# Editing a minibinder against a NYN domain protein

The starting design was a 90-residue minibinder that lay with its first strand along a strand of its target, a NYN domain-containing protein from unclassified Elusimicrobiota. All structures and binding effects described here were computed, not measured.

Target sequence: MRLYIVDGSNAVRRGDYDPRFPEMDEARHEEFLDRVTRAAEPLDGGILIQIFFDGPRRETFPVDTPVQVRFAFDGDADAGILDAVRYRMQSGKGVVVVTQDRDLADQVKEEGAKVIRFSEFETRLRERRA

Starting binder: MESEKYNEMLEKIKEKIGAKIPLFEDDVDKEGIEYVVVNVGPPPPENPLEVDDSAILKLIDDKFRFYKVKDKKMVEISEDELVEILKEKL

Here is the predicted structure of the unmutated complex.
């Protein structure tokens, strides 16, 4: 099974994030989650997608897909991602981390993970479907 | 709105276990009911409903219900029992 670990907060804050308007941030989380869920919905297993967001918990939509949504509550999403990568690598299985945060990318590469950009991730989901 | 209730309940549980809750997972059961898996150890299982003693919260009719996993099924428990399960994982 191929595991994708997605830095969800990085995905939604690449653009014009403004902490003074958290409702805009909520809409961006929803849009990103919906886009990934739709792309992953027709896939018949063989993949698992874990999307990590910084807390606090935000509204999510129920999905019947290989997508798991995880929120960092007392930590940050980067710490959760690193823990997940380390656990996966200890099992001898590969993992692909999706982020454009350079510091996180460097850290997960040191743990043995592959790192791709969000555009490459979306391309892989599309090609896997087609 | 419902997210605020979950965050308040997670703060209450954090106070009762006396430890951080690094991560939680949102999911939906086969009946379409949203639930949260509470994780206090590293890292959460890839399939928490297949792991006995996974700790679960559901918000039903504005009231939280608490569950553990036993033999791949959610078994309703008390809040105090959930706290004890989480303490045992610390």
């Amino acid at each position: 099974m191929r595991l994708y670990i997605v830095d969800g907060s990085n995905a939604v804050r690449r653009g014009d994030y403004d902490p003074r308007f958290p409702e805009m941030d909520e809409a961006r989380h929803e849009e990103f989650l919906d886009r990934v869920t739709r792309a992953a919905e027709p896939l018949d297993g063989g993949i698992l997608i874990q999307i990590f967001f910084d807390g606090p918990r935000r509204e999510t939509f129920p999905v019947d897909t290989p997508v798991q949504v995880r929120f960092a509550f007392d930590g940050d999403a980067d710490a959760g991602i690193l823990d997940a990568v380390r656990y996966r690598m200890q099992s001898g299985k590969g993992v692909v981390v999706v982020t454009q945060d350079r510091d996180l990318a460097d850290q997960v590469k040191e743990e043995g993970a592959k790192v791709i950009r969000f555009s490459e991730f979306e391309t892989r989901l599309r090609e896997r479907r087609a | 709105m419902e997210s605020e209730k979950y965050n308040e309940m997670l703060e209450k549980i954090k106070e009762k276990i006396g430890a951080k809750i690094p991560l939680f997972e949102d999911d939906v059961d086969k009946e379409g009911i949203e639930y949260v898996v509470v994780n206090v150890g590293p890292p959460p299982p890839e399939n928490p409903l297949e792991v006995d003693d996974s700790a679960i919260l559901k918000l039903i009719d504005d009231k939280f219900r608490f569950y553990k996993v036993k033999d791949k099924k959610m078994v309703e428990i008390s809040e105090d029992e959930l706290v004890e399960i989480l303490k045992e994982k610390l």

At the centre, binder residues F24 and D26 made backbone hydrogen bonds with the target's F71 and V69, while L23 and E25 rested against its R70. The binder's first helix lay across two target loops, one bearing R57, R58 and E59, the other F73 and D74. Farther along the binder, the loop from P43 to E46 reached the target's R70 and the helical residues D83, Y87 and R88.

Each variant was made from the best design so far, called the template.

## 1. E34T

In comparison to the template, the binder carrying E34T showed essentially no change in predicted affinity. E34, on the binder's second strand, had formed a salt bridge with the target's R57, whereas the shorter, neutral threonine only grazed it. That charge pair apparently added little, and the template stayed as it was.

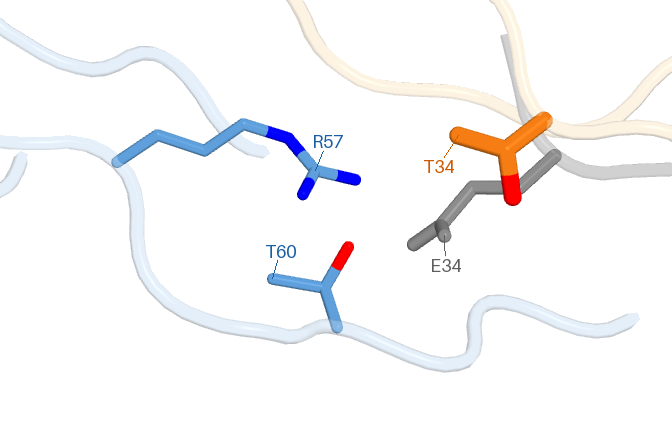
E34T, with the old side chain in gray, the new one in orange, and target residues R57 and T60 in blue. Throughout, dashed lines are the polar contacts of just the one model drawn; a bond that most other predictions lack is treated as absent in the text.

## 2. I21Q/P43K

Next to the template, the I21Q/P43K variant was predicted to bind far worse. I21, in the loop before the binder's first strand, had leaned on the target's F73 and made backbone hydrogen bonds to D74. In another loop, P43 had rested against the target's D83 and Y87.

The variant could not be placed reliably, so its new contacts were unknown. Trading nonpolar side chains for flexible polar ones may have loosened either patch, but the effects could not be separated.

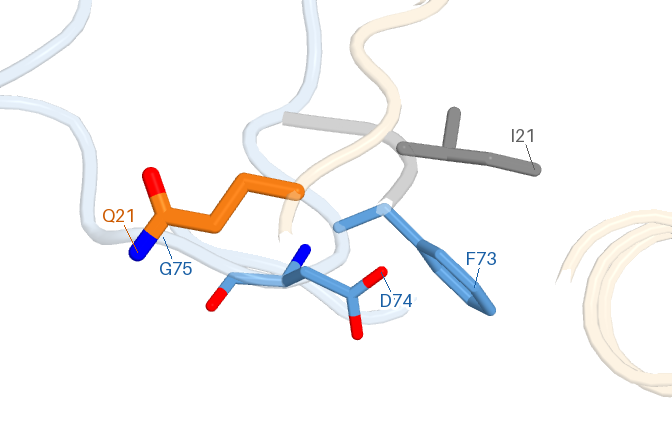
I21Q near target residues F73, D74 and G75, with the variant laid onto the earlier design's pose.

## 3. K14Y/D26F

In the K14Y/D26F variant, modelled binding was weaker than in the template. K14, on the binder's first helix, had formed a salt bridge with the target's D74. D26, on the first strand, had paired with the target's R57 and hydrogen-bonded to T60.

Neither aromatic replacement could supply a charge, and phenylalanine might have crowded the paired strands. No trustworthy pose emerged to test either idea, and the pair was dropped.

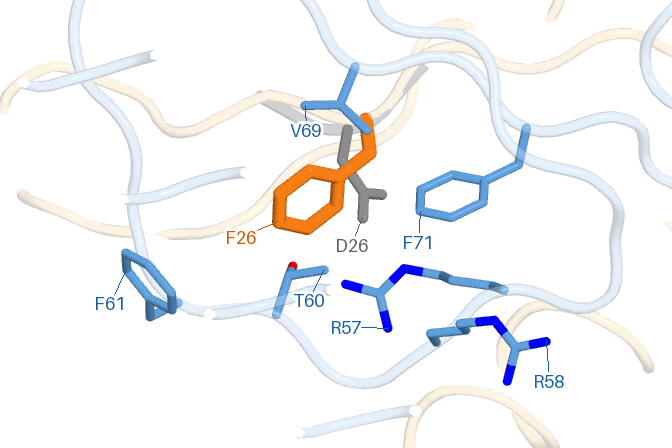
D26F among target residues including R57, T60, V69 and F71.

## 4. F24I/E34N

Consider F24I/E34N, which improved predicted binding. On the binder's first strand, F24 had touched the target's R57, F71 and F73. Isoleucine kept R57 and F71, along with the backbone hydrogen bond, while the binder's N7 picked up contact with F73. N34 replaced the salt bridge to the target's R57 with a hydrogen bond, and the binder's S3 settled against E59.

Isoleucine's branched side chain generally suits strands, and its smaller size may have let the helix sit better. Neither edit was tested alone, so the credit belonged to the pair. Both entered the template.

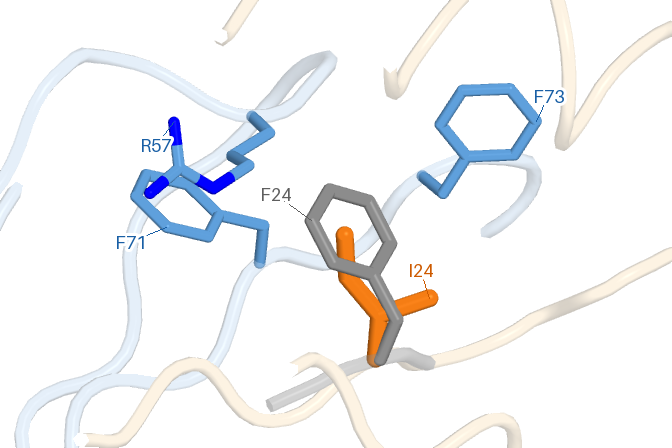
F24I beside target residues R57, F71 and F73.

## 5. V28I

Compared with the new template, the binder carrying V28I showed about the same computed affinity. Valine and isoleucine at this first-strand position both lay against the target's P62. The extra carbon found no new partner, and V28 was retained.

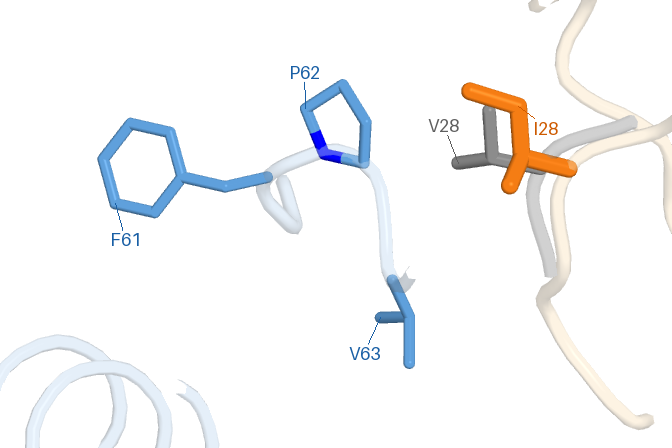
V28I with target residues F61, P62 and V63.

## 6. L10Q

Next to the template, the L10Q variant was expected to bind worse. L10, on the binder's first helix, had sat against the target's F73. Glutamine still reached that residue, but a polar amide was probably a poorer neighbour for an aromatic ring than leucine's hydrocarbon. The binder's N34 also lost its hydrogen bond to the target's R57. Leucine stayed.

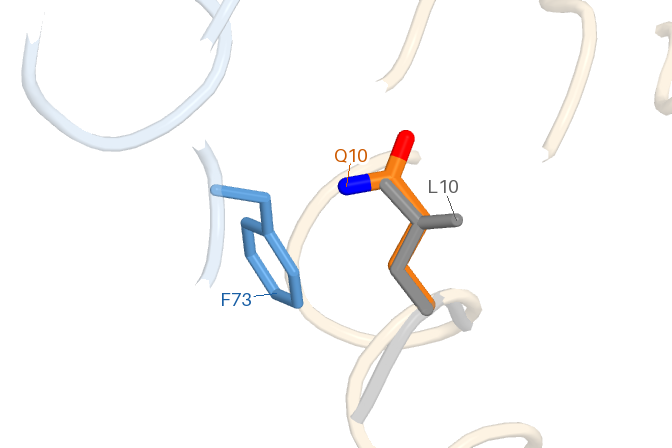
L10Q next to the target's F73.

## 7. E25Y

In the E25Y variant, predicted binding was about as strong as in the template. E25, on the binder's first strand, had touched the target's Q68 and formed a salt bridge with R70. Tyrosine gave up both but still lay against R70.

Aromatic rings often sit well against arginine, so one favorable interaction may have replaced another. Alternatively, the salt bridge may have been worth little. The template kept E25.

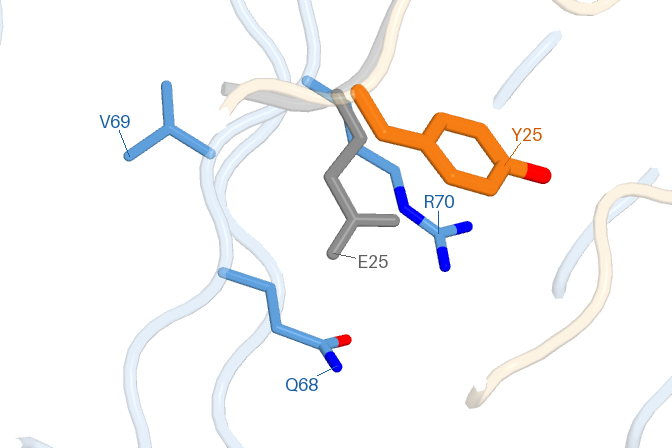
E25Y alongside target residues Q68, V69 and R70.

## 8. S3D/E4K

Consider S3D/E4K, which worsened modelled binding. Near the start of the binder's first helix, S3 had made hydrogen bonds along the target loop from R57 to E59. Aspartate gained a salt bridge with R57 but brought a negative charge close to E59. The binder's E2 lost its backbone hydrogen bond to E59, although D26 gained one to the backbone of the target's T60.

Position 4 made no lasting target contact with either side chain. That pointed toward repulsion at position 3, though this pair alone could not establish it. Neither edit was kept.

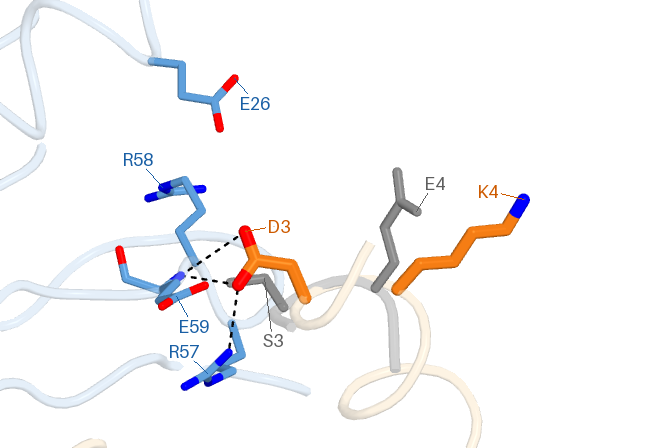
S3D/E4K near target residues R57, R58 and E59.

## 9. D26T

In comparison to the template, the binder carrying D26T showed no real change in predicted affinity. Threonine preserved the first strand's backbone hydrogen bond to the target's V69 and nestled against T60, V69 and F71. The salt bridge with R57 became a hydrogen bond, while the hydrogen bond to T60 disappeared, as did the one between the binder's N34 and R57.

A negative charge thus seemed dispensable at position 26. With no gain, the template was unchanged.

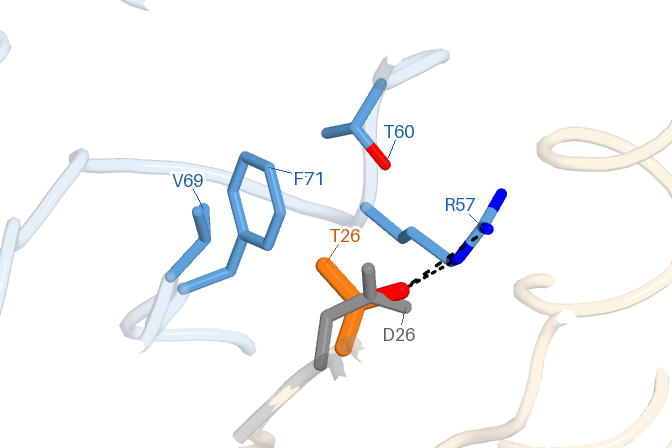
D26T surrounded by target residues R57, T60, V69 and F71.

## 10. L23Y

Next to the template, the L23Y variant was predicted to bind far worse. L23, on the binder's first strand, had fitted against the target's F52 and R70. Tyrosine lost both and merely brushed F71, A72 and F73. The binder's E2 and S3 also lost contacts with the target's R58 and E59.

The longer, rigid ring probably could not occupy leucine's place, and the misfit may have shifted the helix too. L23 remained.

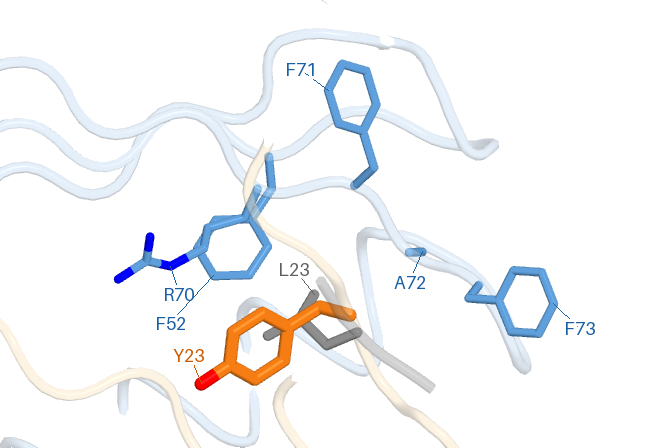
L23Y with target residues F52 and R70 through F73.

## 11. P43R

In the P43R variant, computed binding was weaker than in the template. This binder loop proline had touched D83 and Y87 on a target helix. Arginine kept only Y87 and formed no salt bridge with D83, despite their opposite charges. The binder's S3 also eased away from the target's E59.

A compact, rigid residue seemed to suit the spot better than a long, positive one, a reading consistent with the earlier pair containing P43K. Proline was retained.

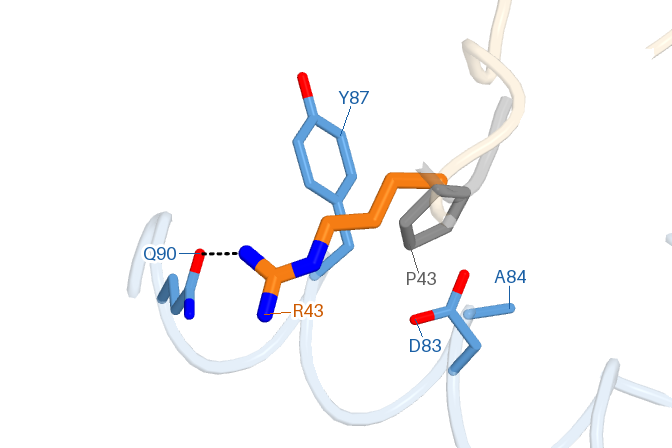
P43R beside target residues D83, A84, Y87 and Q90.

## 12. P44M

Consider P44M, which strengthened predicted binding. Both proline and methionine at this binder loop position rested on the target's R70, and the only added contact was elsewhere, where the binder's D26 settled against R57.

Flexible methionine may have followed the hydrocarbon stem of R70 more closely, but the contacts did not clearly explain the gain. P44M joined F24I and E34N in the template.

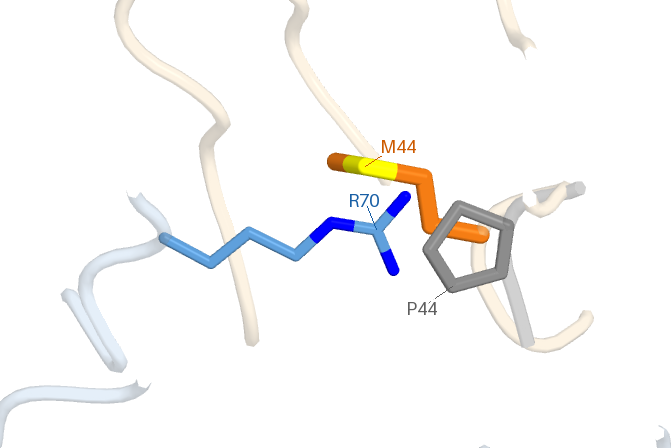
P44M next to the target's R70.

## 13. D26A

Compared with that template, the binder carrying D26A showed a gain in predicted affinity. Aspartate had touched the target's R57, T60 and F71, with a salt bridge to R57 and a hydrogen bond to T60. Alanine kept only the strand's backbone hydrogen bond with V69. The binder's S3 and N34 also lost hydrogen bonds to R57, and S3 lost another to the backbone of E59.

These losses did not explain an improvement. One possibility was that stripping water from aspartate cost more than its interactions repaid. Small size may also have mattered, since threonine had only tied and phenylalanine had been part of a losing pair. D26A was carried forward.

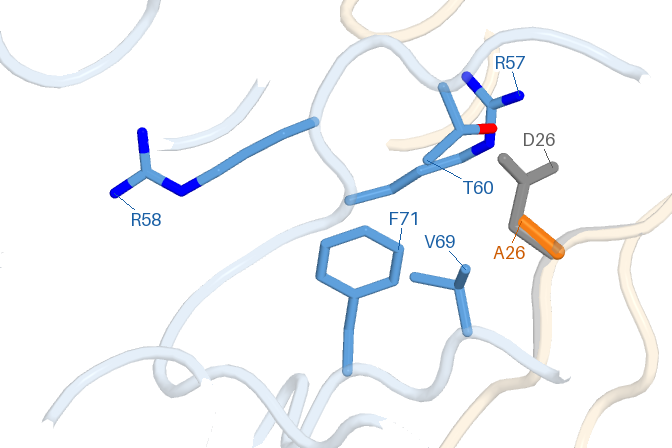
D26A among target residues R57, R58, T60, V69 and F71.

## 14. S3D

Next to the updated template, the S3D variant was expected to bind worse. Aspartate near the tip of the binder's helix again formed a salt bridge with the target's R57. It bonded to the backbone of E59 but gave up serine's hydrogen bond to that side chain.

This time the edit stood alone, so the loss did not require E4K. Serine can donate a hydrogen bond to glutamate and a charged aspartate cannot, which may have outweighed the new salt bridge. S3 stayed.

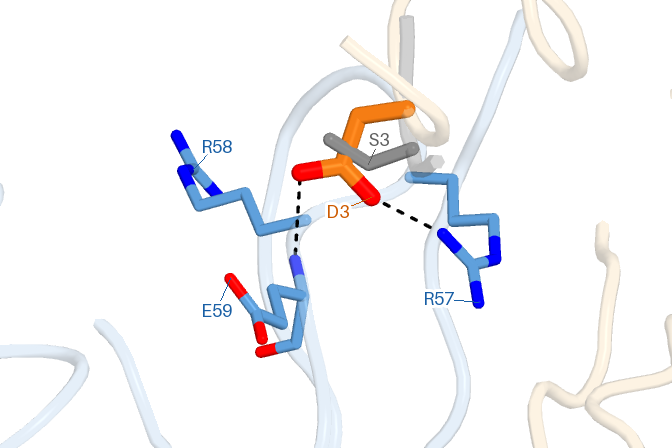
S3D alongside target residues R57, R58 and E59.

## 15. E2W/E25S

In the E2W/E25S variant, modelled binding was far weaker than in the template. On the binder's first helix, E2 had made a backbone hydrogen bond to the target's E59, despite their like charges. Tryptophan instead spread across R57, R58 and E59, while the binder's S3 and Y6 lost packing against that loop. On the strand, S25 gave up the target's Q68 and R70 for a hydrogen bond to the backbone of V69, and A26 gained contact with the target's F61.

Tryptophan may have displaced the helix, or serine may have left R70 poorly covered. The blame could not be divided, and both edits were dropped.

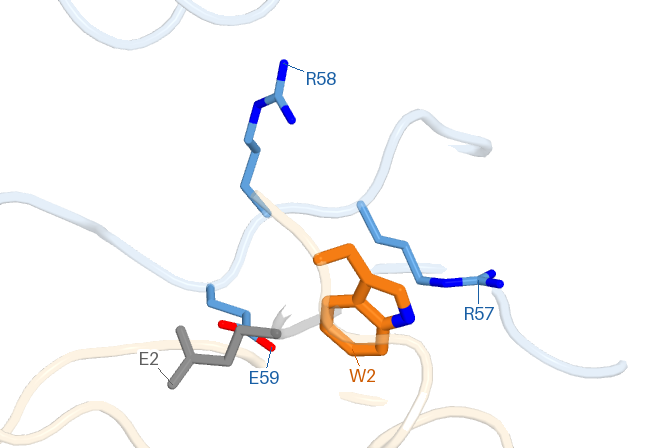
E2W near target residues R57, R58 and E59, with the old binder laid onto the new pose.

## 16. S3Y/E25V

Consider S3Y/E25V, which greatly worsened predicted binding. Tyrosine at binder position 3 left the target's R58 and E59 and lay against P56 and R57. Along the same helix, Y6 lost its contact with R57, and N7 lost its hydrogen bond to that residue's backbone. V25 still touched the target's R70, but without the salt bridge or the Q68 contact. The binder's P42 newly met the target's D83.

Bulk near the helix tip again looked disruptive, although the shorter side chain at position 25 could also have been responsible. The template was unchanged.

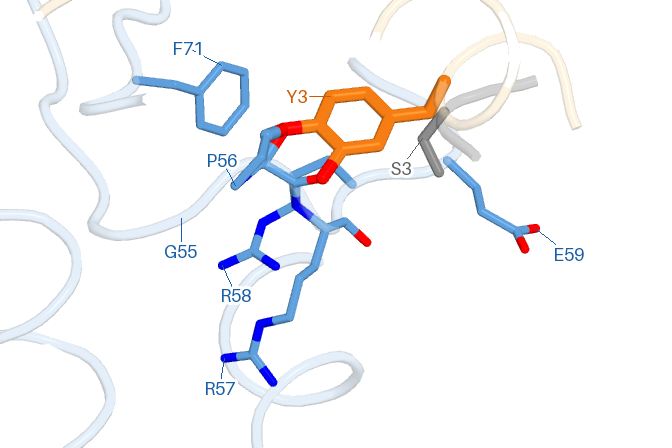
S3Y with target residues G55 through E59 and F71.

## The best design

The best design was variant 13, which carried F24I/D26A/E34N/P44M and was predicted to bind far better than the start, with a confidently modelled interface.

Final binder: MESEKYNEMLEKIKEKIGAKIPLIEADVDKEGINYVVVNVGPPMPENPLEVDDSAILKLIDDKFRFYKVKDKKMVEISEDELVEILKEKL

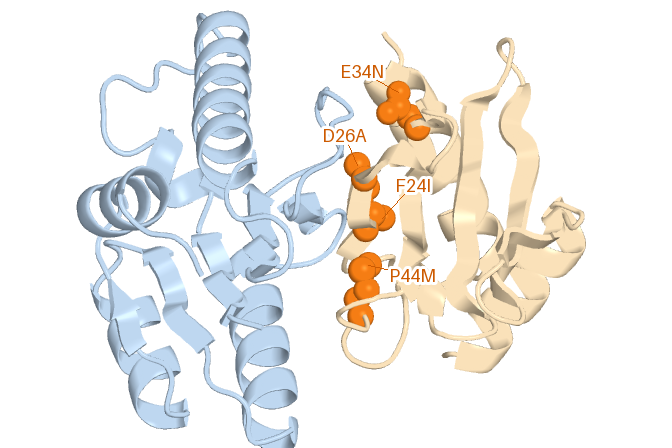
The whole final complex, with the target in pale blue, the binder in pale orange, and side chains that differ from the start as orange spheres.

## What this target wants

The predictions favored a binder strand paired through its backbone with the target's V69 and F71 and carrying modest nonpolar side chains. That meant leucine at 23 against the target's F52 and R70, alanine at 26, and isoleucine at 24, which was tested only together with asparagine at 34. Salt bridges from binder positions 26 and 34 to the target's R57 appeared dispensable. Position 28 accepted valine or isoleucine. Position 25 accepted glutamate or tyrosine, while shorter residues there appeared only in pairs that fared far worse.

On the helix, the predictions favored a small hydrogen-bond donor, serine, at 3 beside the target's E59, and hydrophobic leucine at 10 against F73. In the later loop, they favored proline at 43 by the target's D83 and methionine at 44 on R70. The binder's K14 and I21, facing the target's D74 and F73, seemed worth preserving, though neither was changed alone.

The edits to avoid, by these predictions, were tyrosine at 23 above all, then aspartate at 3, glutamine at 10 and arginine at 43. Large aromatics at 2, 3 and 26 were also suspect, on the weaker evidence of paired edits.